The target was a bacterial DUF2237 domain-containing protein. Its binding site combined a helical surface carrying both acidic and basic side chains with neighboring loops that offered exposed backbone and aromatic rings.

Target sequence: MEMDESINVFGEALVGCGGDPVTGFFRDNKCNTSPQDVGSHTICIEASQQFLEFSRFKGNDLSTPRPEFNFDGIKPGDTWCLCAERWLEAYQGDRAPRVHLRKTHIKALEVVPIEILKKYALDLS

The binder was a nanobody (VHH) with this starting sequence: QLQLVESGGGLVQAGGSMRLSCAASRNIINADMGWHRQAPGKQRELVAKIVGTIITYADSVKGRFTISRDNTKNTVYLQMNSLKVEDTAVYYCAAQPDYSAQVYWGQGTQVTVSS

In silico complex, binder last:
């Protein structure tokens, strides 16, 4: 199992993205990724009600529990390692959730420019 | 469990076209879907993926390949046009629900492009 280098969008060590619910492609509560991460689960979000409703409407239902996948559903205020393309989709629909840049993997920038992510950042001083 | 079955591979002459299909055992609307390929002696590489409304292609196939999905048939397609000998590989369908760490892979289908 080969994980891409664990660095954030600033080139610094990637900070963990919560832990309840358990998140991350490797289920290590960090938004780490690898070539096998088809969804590019690289953006650490704080879920909002608006985003969760949008995501459900777009066919990415994160609210409904999936016991067969050990997934309890996401509530507003939860942190989650979101697929970068799904974040972009929400941004284009004016429904993107806020993000933690230090907890967001640098590979997210292959999909979403840093200047756009900064507009939604919770962790810029 | 999500099961994926690829079909449509085979032998095709350079410059020709081929359409691959990937049938899923359940609804795929909540999944990131993609095609990867692996030529002998090479690493598996992304060919194309579709995530919601966002489509991504490898540079080597842009303009020649088209990924699409039909959610009513739980099927993802790869239309391959202007095929080159370099496109010879085993093509794998992949799916990953956003709420799951599990990546589901099909068994692969061989595409061989002859000159």
């Amino acid at each position: 199992m080969e994980m891409d280098e664990s660095i954030n969008v600033f080139g610094e060590a990637l900070v963990g993205c919560g832990g309840d619910p358990v998140t991350g492609f490797f289920r290590d509560n960090k938004c780490n990724t690898s070539p096998q991460d088809v969804g590019s689960h690289t953006i650490c979000i704080e879920a909002s009600q608006q985003f969760l409703e949008f995501s459900r409407f777009k066919g990415n239902d994160l609210s409904t529990p999936r016991p067969e996948f050990n997934f309890d559903g996401i509530k507003p205020g939860d942190t989650w390692c979101l697929c970068a393309e799904r974040w972009l989709e929400a941004y284009q629909g004016d429904r993107a959730p806020r993000v933690h840049l230090r907890k967001t993997h640098i590979k997210a920038l292959e999909v979403v420019p840093i200047e756009i992510l900064k507009k939604y950042a919770l962790d810029l001083s | 469990q999500l099961q994926l079955v690829e079909s449509g591979g085979g032998l095709v002459q350079a410059g020709g076209s081929m359409r691959l299909s990937c049938a899923a055992s359940r609804n795929i609307i909540n999944a990131d879907m993609g095609w990867h390929r692996q030529a002998p002696g090479k690493q598996r590489e992304l060919v194309a993926k579709i995530v919601g409304t966002i489509i991504t292609y490898a540079d080597s196939v842009k303009g020649r390949f088209t990924i699409s999905r039909d959610n009513t048939k739980n099927t993802v397609y790869l239309q391959m046009n202007s095929l080159k000998v370099e496109d010879t590989a085993v093509y794998y369908c992949a799916a990953q629900p956003d709420y799951s760490a599990q990546v589901y892979w099909g068994q692969g289908t061989q595409v061989t492009v002859s000159s």

All structures and binding effects here are computed estimates that would need confirming by experiment. Residues are numbered sequentially along each chain, not by an antibody scheme, and every mutation was in the binder.

In the starting design, CDR2 met the target helix around Glu85 and Glu89, with binder Lys49 forming a salt bridge to target Glu85. CDR3 reached the target loops bearing Phe25, Arg27, Val38 and Phe69. Each variant was made from and compared with the baseline, the best design up to that point.

## Variant 1

For Asn30 to Ser, Ile54 to Asn and Gln96 to Asn, the model expected binding to fall. The shorter Asn96 lost the hydrogen bonds to the backbone of target Val38 and Gly39, Asn54 no longer reached target Leu88, and Ser30 only grazed target Gly59. Binder Thr53 also lost its hydrogen bonds to target Glu89, so the cost may have been shared across the interface.

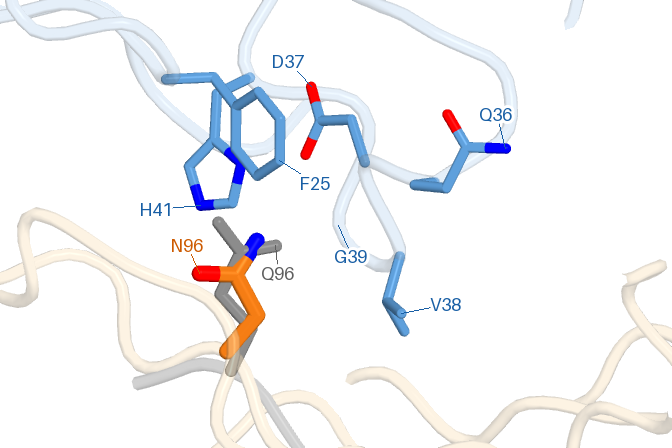
Gln96 to Asn near target Phe25, Val38 and Gly39, with the old side chain gray, the new one orange and target residues blue. In every panel, a dashed line is a polar contact in that particular model; only those that persist from model to model count as bonds in the text.

## Variant 2

Once Lys49 to Tyr, Asp98 to Leu and Ser100 to Tyr were introduced, binding was expected to decrease sharply, and the binder could not be placed reliably. Tyrosine cannot reproduce the Lys49 salt bridge to target Glu85, a plausible cause, although the other mutations also altered side chains lying against target Asn60 and Phe69.

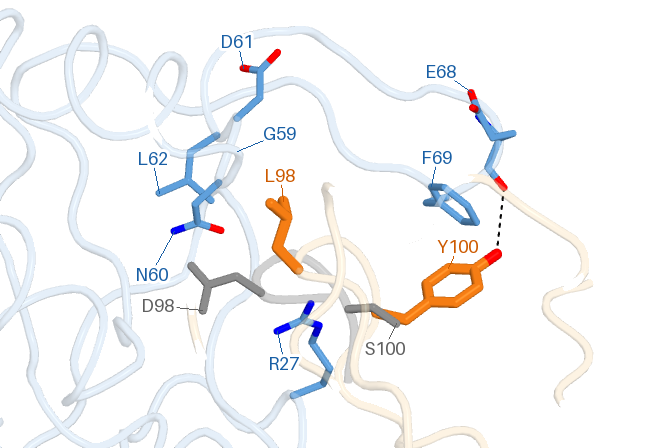
Asp98 to Leu and Ser100 to Tyr, with target Arg27, Asn60 and Phe69.

## Variant 3

With Gln96 to Leu and Asp98 to Ser, the complex was predicted to be far less stable. No dependable arrangement emerged. Leucine lacks the amide with which Gln96 had bonded to the target backbone, and shortening Asp98 beside target Asn60 may have compounded that loss.

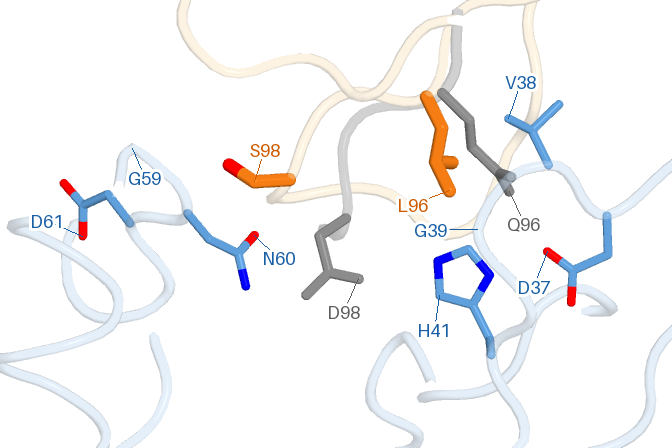
Gln96 to Leu and Asp98 to Ser, with target Val38, Gly39 and Asn60.

## Variant 4

For Arg26 to His and Val51 to Asp, predicted binding deteriorated greatly relative to the baseline, leaving the pose uncertain. Arg26 had made no consistent contact, whereas Val51 had rested against target Cys83, Glu85 and Arg86. Burying a carboxylate beside that glutamate was the likelier problem.

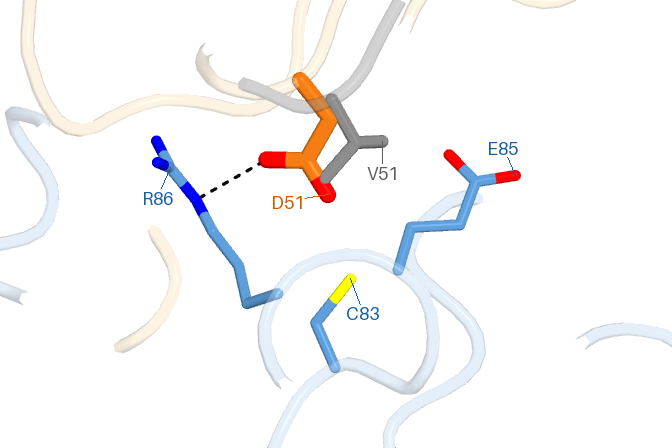
Val51 to Asp beside target Cys83, Glu85 and Arg86.

## Variant 5

For Gln96 to Leu and Tyr99 to Phe, the model expected binding to hold. Leu96 gave up the hydrogen bonds to target Val38 and Gly39, and Phe99 lost the backbone bond to target Arg27. However, its ring added target Leu62 and Trp80 to the existing packing, which may have compensated. Neither mutation was kept.

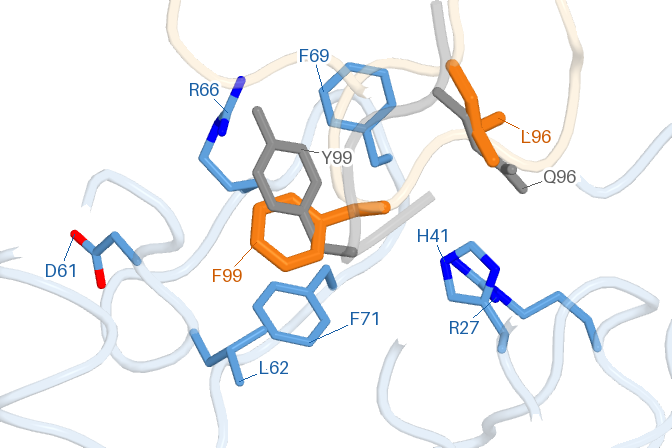
Tyr99 to Phe and Gln96 to Leu, with target His41, Leu62, Phe69 and Phe71.

## Variant 6

Once Ile54 to Arg, Gln96 to Leu and Asp98 to Gly were combined, binding was expected to drop far below the baseline, with no trustworthy pose. Leu96 had been tolerated in variant 5, so suspicion fell on placing a long, charged side chain by target Leu88, or on loosening CDR3 with glycine.

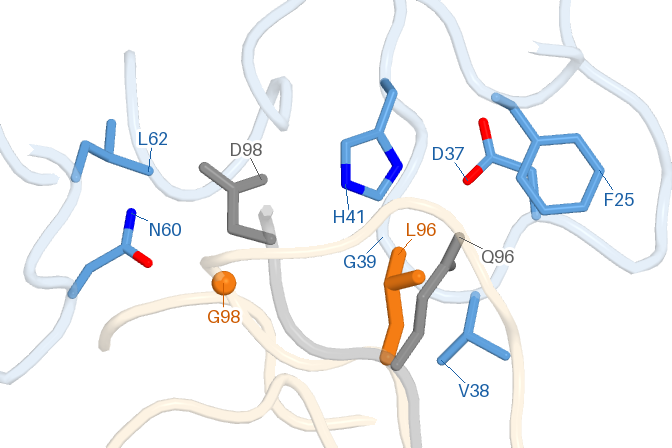
Gln96 to Leu and Asp98 to Gly laid onto the baseline pose, near target Val38, Gly39 and Asn60.

## Variant 7

With Arg26 to Asn, Ile54 to Val and Asp98 to Asn, the modelled complex was about as stable as before. Position 26 still made no lasting contact, and the smaller Val54 kept target Glu85 but lost Leu88. New hydrogen bonds, from Asn98 to the backbone of target Gly59 and from binder Tyr99 to target Arg66, perhaps offset this. The baseline was retained.

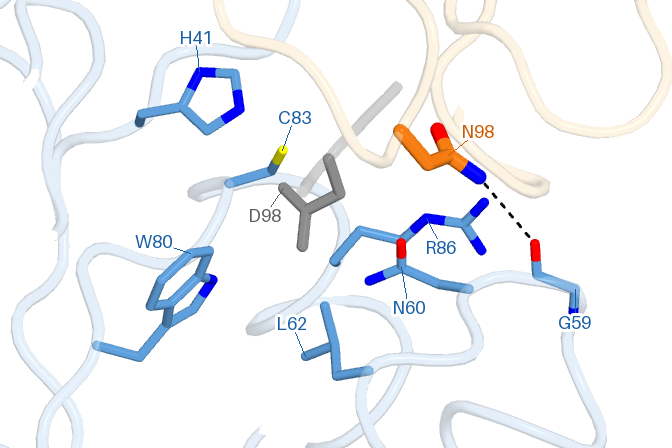
Asp98 to Asn among target His41, Gly59, Asn60 and Arg86.

## Variant 8

For Ile29 to Asp, Thr53 to Lys and Asp98 to Leu, predicted binding was essentially unchanged, and the baseline stood. Position 29 stayed out of steady contact, and Leu98 lay against target Asn60 as aspartate had. Lys53 lost the hydrogen bonds to target Glu89, while binder Tyr99 gained one to the backbone of target Asp61. Tolerance of Leu98 here suggested that it alone did not explain variant 2.

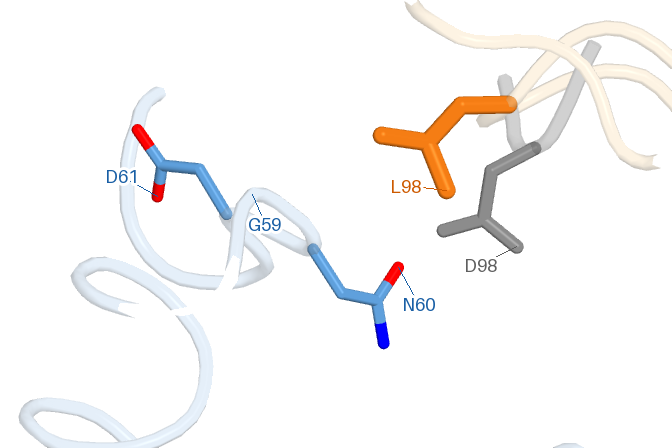
Asp98 to Leu near target Gly59, Asn60 and Asp61, with the old binder laid onto the new pose.

## Variant 9

For Met33 to Tyr, Val51 to Glu and Val103 to Leu, the model expected binding to fall steeply and found no convincing pose. As in variant 4, an acid at position 51 may have been repelled by target Glu85. Added bulk near target Val38 and Phe25 could also have contributed.

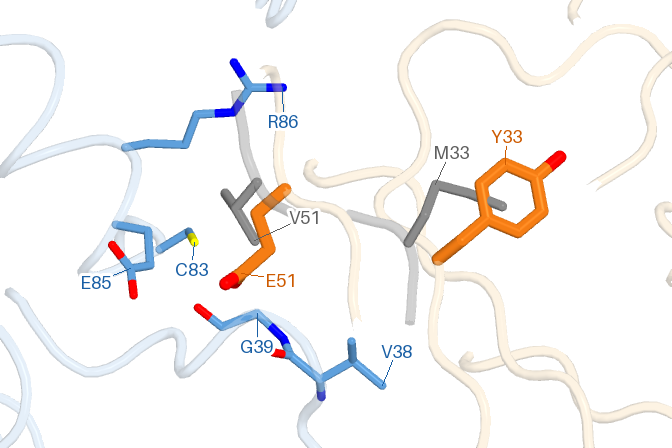
Val51 to Glu and Met33 to Tyr, with target Val38, Glu85 and Arg86.

## Variant 10

Once Gly52 to His and Ile54 to Thr were made, binding was expected to decrease greatly, and the binder's placement became doubtful. Gly52 had skimmed target Arg86 and Glu89, where a ring might not fit. Threonine also offered less nonpolar surface to target Leu88.

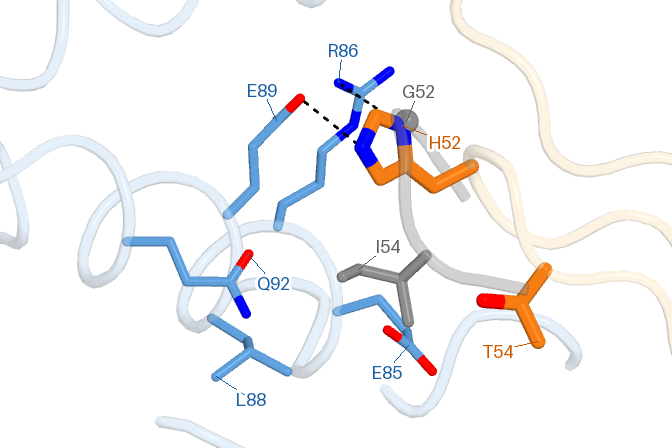
Gly52 to His and Ile54 to Thr against target Glu85, Arg86, Leu88 and Glu89.

## Variant 11

With Met33 to Thr, Gly52 to Asp and Tyr99 to Arg, the complex was predicted to be much less stable, with no reliable geometry. Charge repulsion was one possible reason: in the baseline pose, Asp52 would approach target Glu89, and Arg99 would replace a ring that had lain against target Arg66.

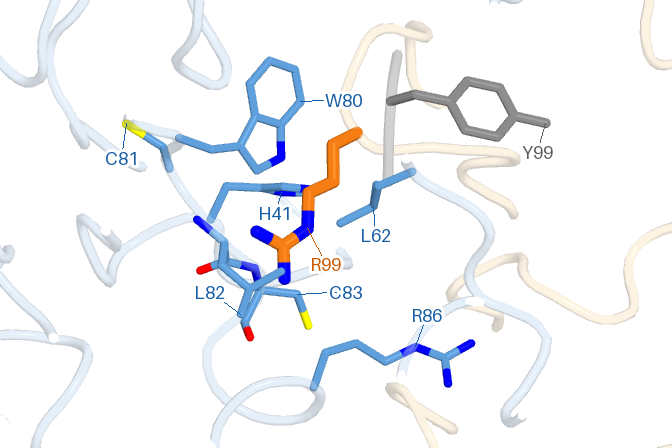
Tyr99 to Arg laid onto the baseline pose, with target His41, Leu62, Trp80 and Arg86.

## Variant 12

For Asn30 to Gln and Ile54 to Ser, predicted binding deteriorated severely, and the pose was unresolved. Serine probably could not replace isoleucine's packing against target Glu85 and Leu88, though the effect of lengthening position 30 beside target Gly59 could not be separated out.

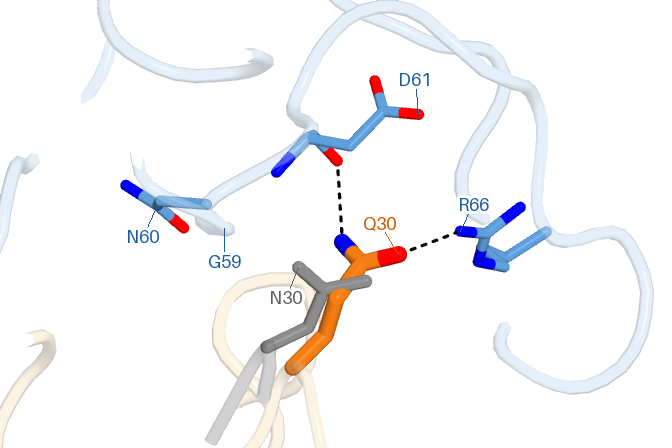
Asn30 to Gln near target Gly59, Asn60 and Asp61.

## Variant 13

For Asp32 to Asn and Ala101 to Pro, the model expected binding to rise substantially. In CDR1, Asp32 had only brushed the target, whereas Asn32 settled against target Val38 and Gly39. Pro101 kept alanine's contact with target Arg27, and the backbone of binder Asp98 gained a hydrogen bond to target His41. A neutral amide is generally easier to bury than a carboxylate, and proline may have stiffened CDR3. Both mutations entered the new baseline.

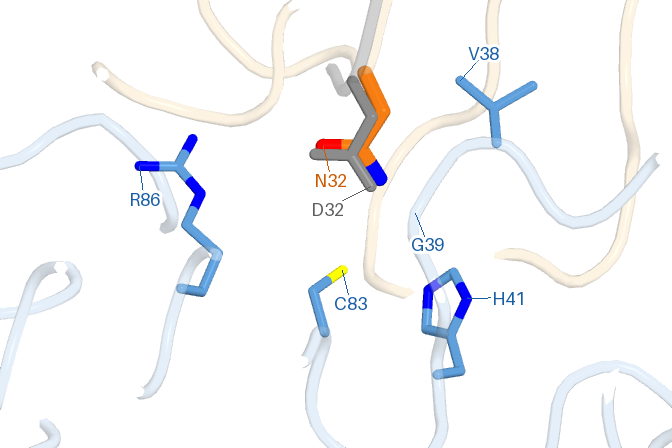
Asp32 to Asn beside target Val38, Gly39 and His41.

## Variant 14

Once Thr53 to Val and Ile54 to Val were added, binding was expected to decrease relative to the new baseline. Val53 kept its backbone bond and packing with target Glu89 but lacked the hydroxyl for a side-chain bond, and Val54 again lost target Leu88. Similar losses had been tolerated in variants 7 and 8, perhaps because new bonds formed elsewhere in those cases.

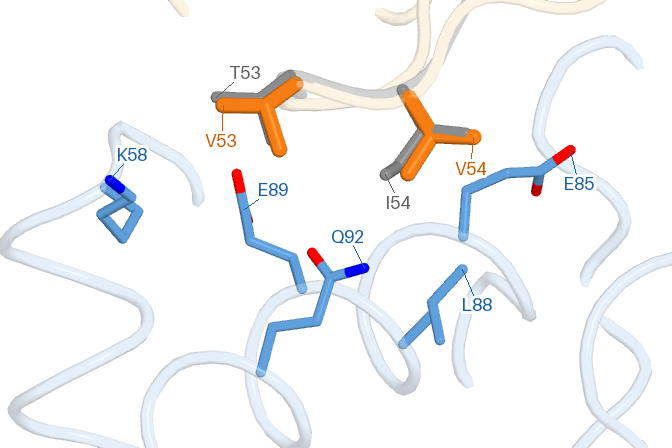
Ile54 to Val and Thr53 to Val, with target Glu85, Leu88 and Glu89.

## Variant 15

With Tyr99 to Thr and Pro101 to Ala, the complex was predicted to be about as stable as the baseline, which was retained. Thr99 kept the backbone bond to target Arg27 and contact with target Phe71 but no longer reached target Arg66 or Phe69. Binder Asp98 lost its bond to target His41. That proline could be removed hinted that Asn32 mattered more in variant 13, though neither was tested alone.

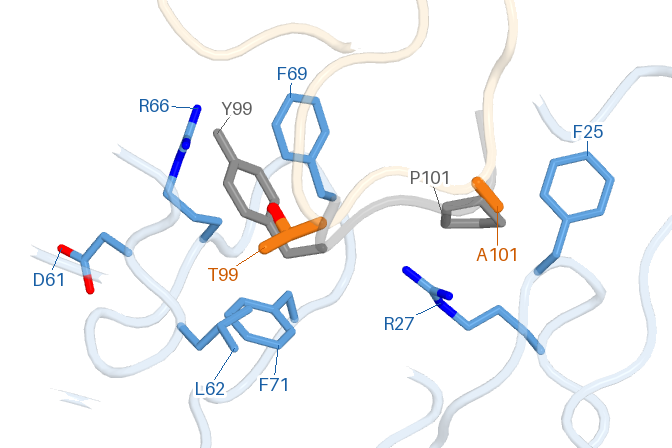
Tyr99 to Thr and Pro101 to Ala, with target Arg27, Arg66, Phe69 and Phe71.

## Variant 16

For Gln96 to Tyr, Tyr99 to His and Pro101 to Ala, predicted binding deteriorated. His99 preserved tyrosine's contacts, and Ala101 shifted to target Phe25. Tyr96 lost the hydrogen bonds to target Val38 and Gly39, and binder Asn32 stopped packing there. The bulky ring may have disturbed this patch more than new CDR1 bonds to target Arg86 could repay.

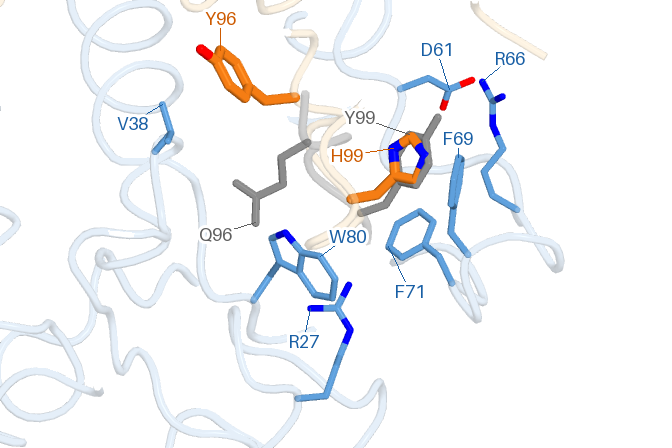
Tyr99 to His and Gln96 to Tyr, with target Arg27, Val38 and Phe69.

## Variant 17

For Thr53 to Lys and Pro97 to Leu, the model expected binding to stay level. Lys53 gave up the bonds to target Glu89 and approached the like charge of target Lys58, while Leu97 met target Phe69 only lightly. New hydrogen bonds from binder His36 to the backbone of target Pro35, and from binder Asp98 to target His41, may have balanced this. Neither mutation was carried forward.

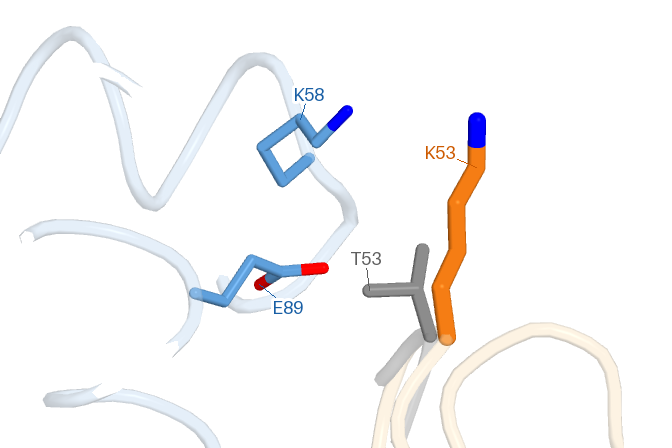
Thr53 to Lys near target Lys58 and Glu89.

## Variant 18

Once Ala31 to Tyr, Asn32 to Ser and Pro97 to Leu were introduced, binding was expected to increase, and this variant became the baseline. The mutated residues' contacts did not explain the gain: Tyr31 had no consistent partner, Ser32 only grazed target Val38, and Leu97 lay against target Phe69 as proline had. The binder may instead have settled differently. Despite some lost packing elsewhere, its His36 bonded to the backbone of target Pro35, its Thr56 bonded to target Glu85, and its Ile54 reached target Glu89.

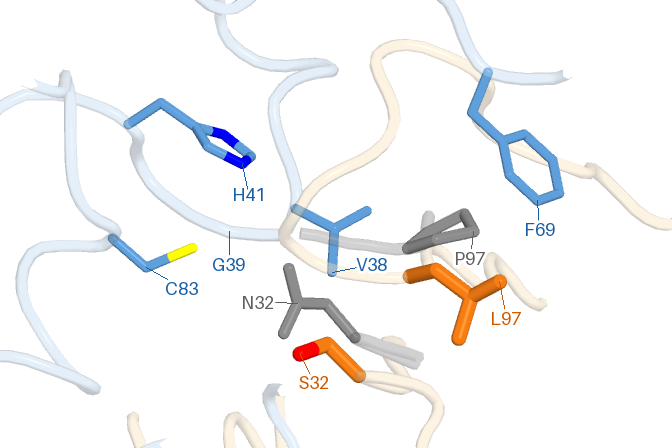
Asn32 to Ser and Pro97 to Leu, with target Val38, Gly39 and Phe69.

## The design and its interface

Variant 18 ranked best overall, with a confidently modelled interface and predicted binding far above that of the start. It carried Ala31 to Tyr, Asp32 to Ser, Pro97 to Leu and Ala101 to Pro.

Final sequence: QLQLVESGGGLVQAGGSMRLSCAASRNIINYSMGWHRQAPGKQRELVAKIVGTIITYADSVKGRFTISRDNTKNTVYLQMNSLKVEDTAVYYCAAQLDYSPQVYWGQGTQVTVSS

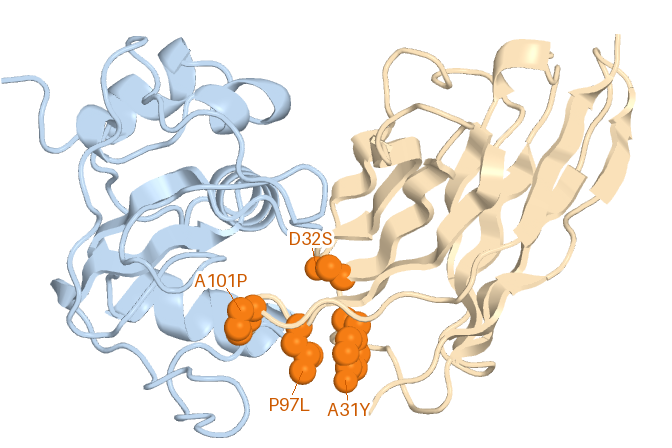
The whole final complex, with the target pale blue, the binder pale orange and side chains that differ from the start as orange spheres.

Along the target helix, the predictions favored a closely fitting CDR2. Binder Lys49 and Thr56 supplied a positive charge and a hydroxyl for target Glu85, while aliphatic Val51 and Ile54 covered the helix surface. Binder Thr53 bonded to target Glu89 but could be replaced by lysine.

At the target loops, the predictions favored a small, neutral residue at binder position 32 and a glutamine at 96 to reach the backbone of target Val38 and Gly39, although leucine at 96 was tolerated alongside Phe99. Binder Leu97, Tyr99, Pro101 and Val103 provided nonpolar surface for target Phe25, Arg27, Phe69 and Phe71, with some latitude in side chain at 97, 99 and 101. Binder Asp98 formed a salt bridge with target Arg86 in the final complex.

The changes to avoid were all seen in combination, so individual blame remained an inference. The predictions disfavored binders with an acid at 51, a larger residue in place of Gly52, a polar or charged residue at 54, serine or glycine at 98 alongside Leu96, or loss of the positive charge at 49.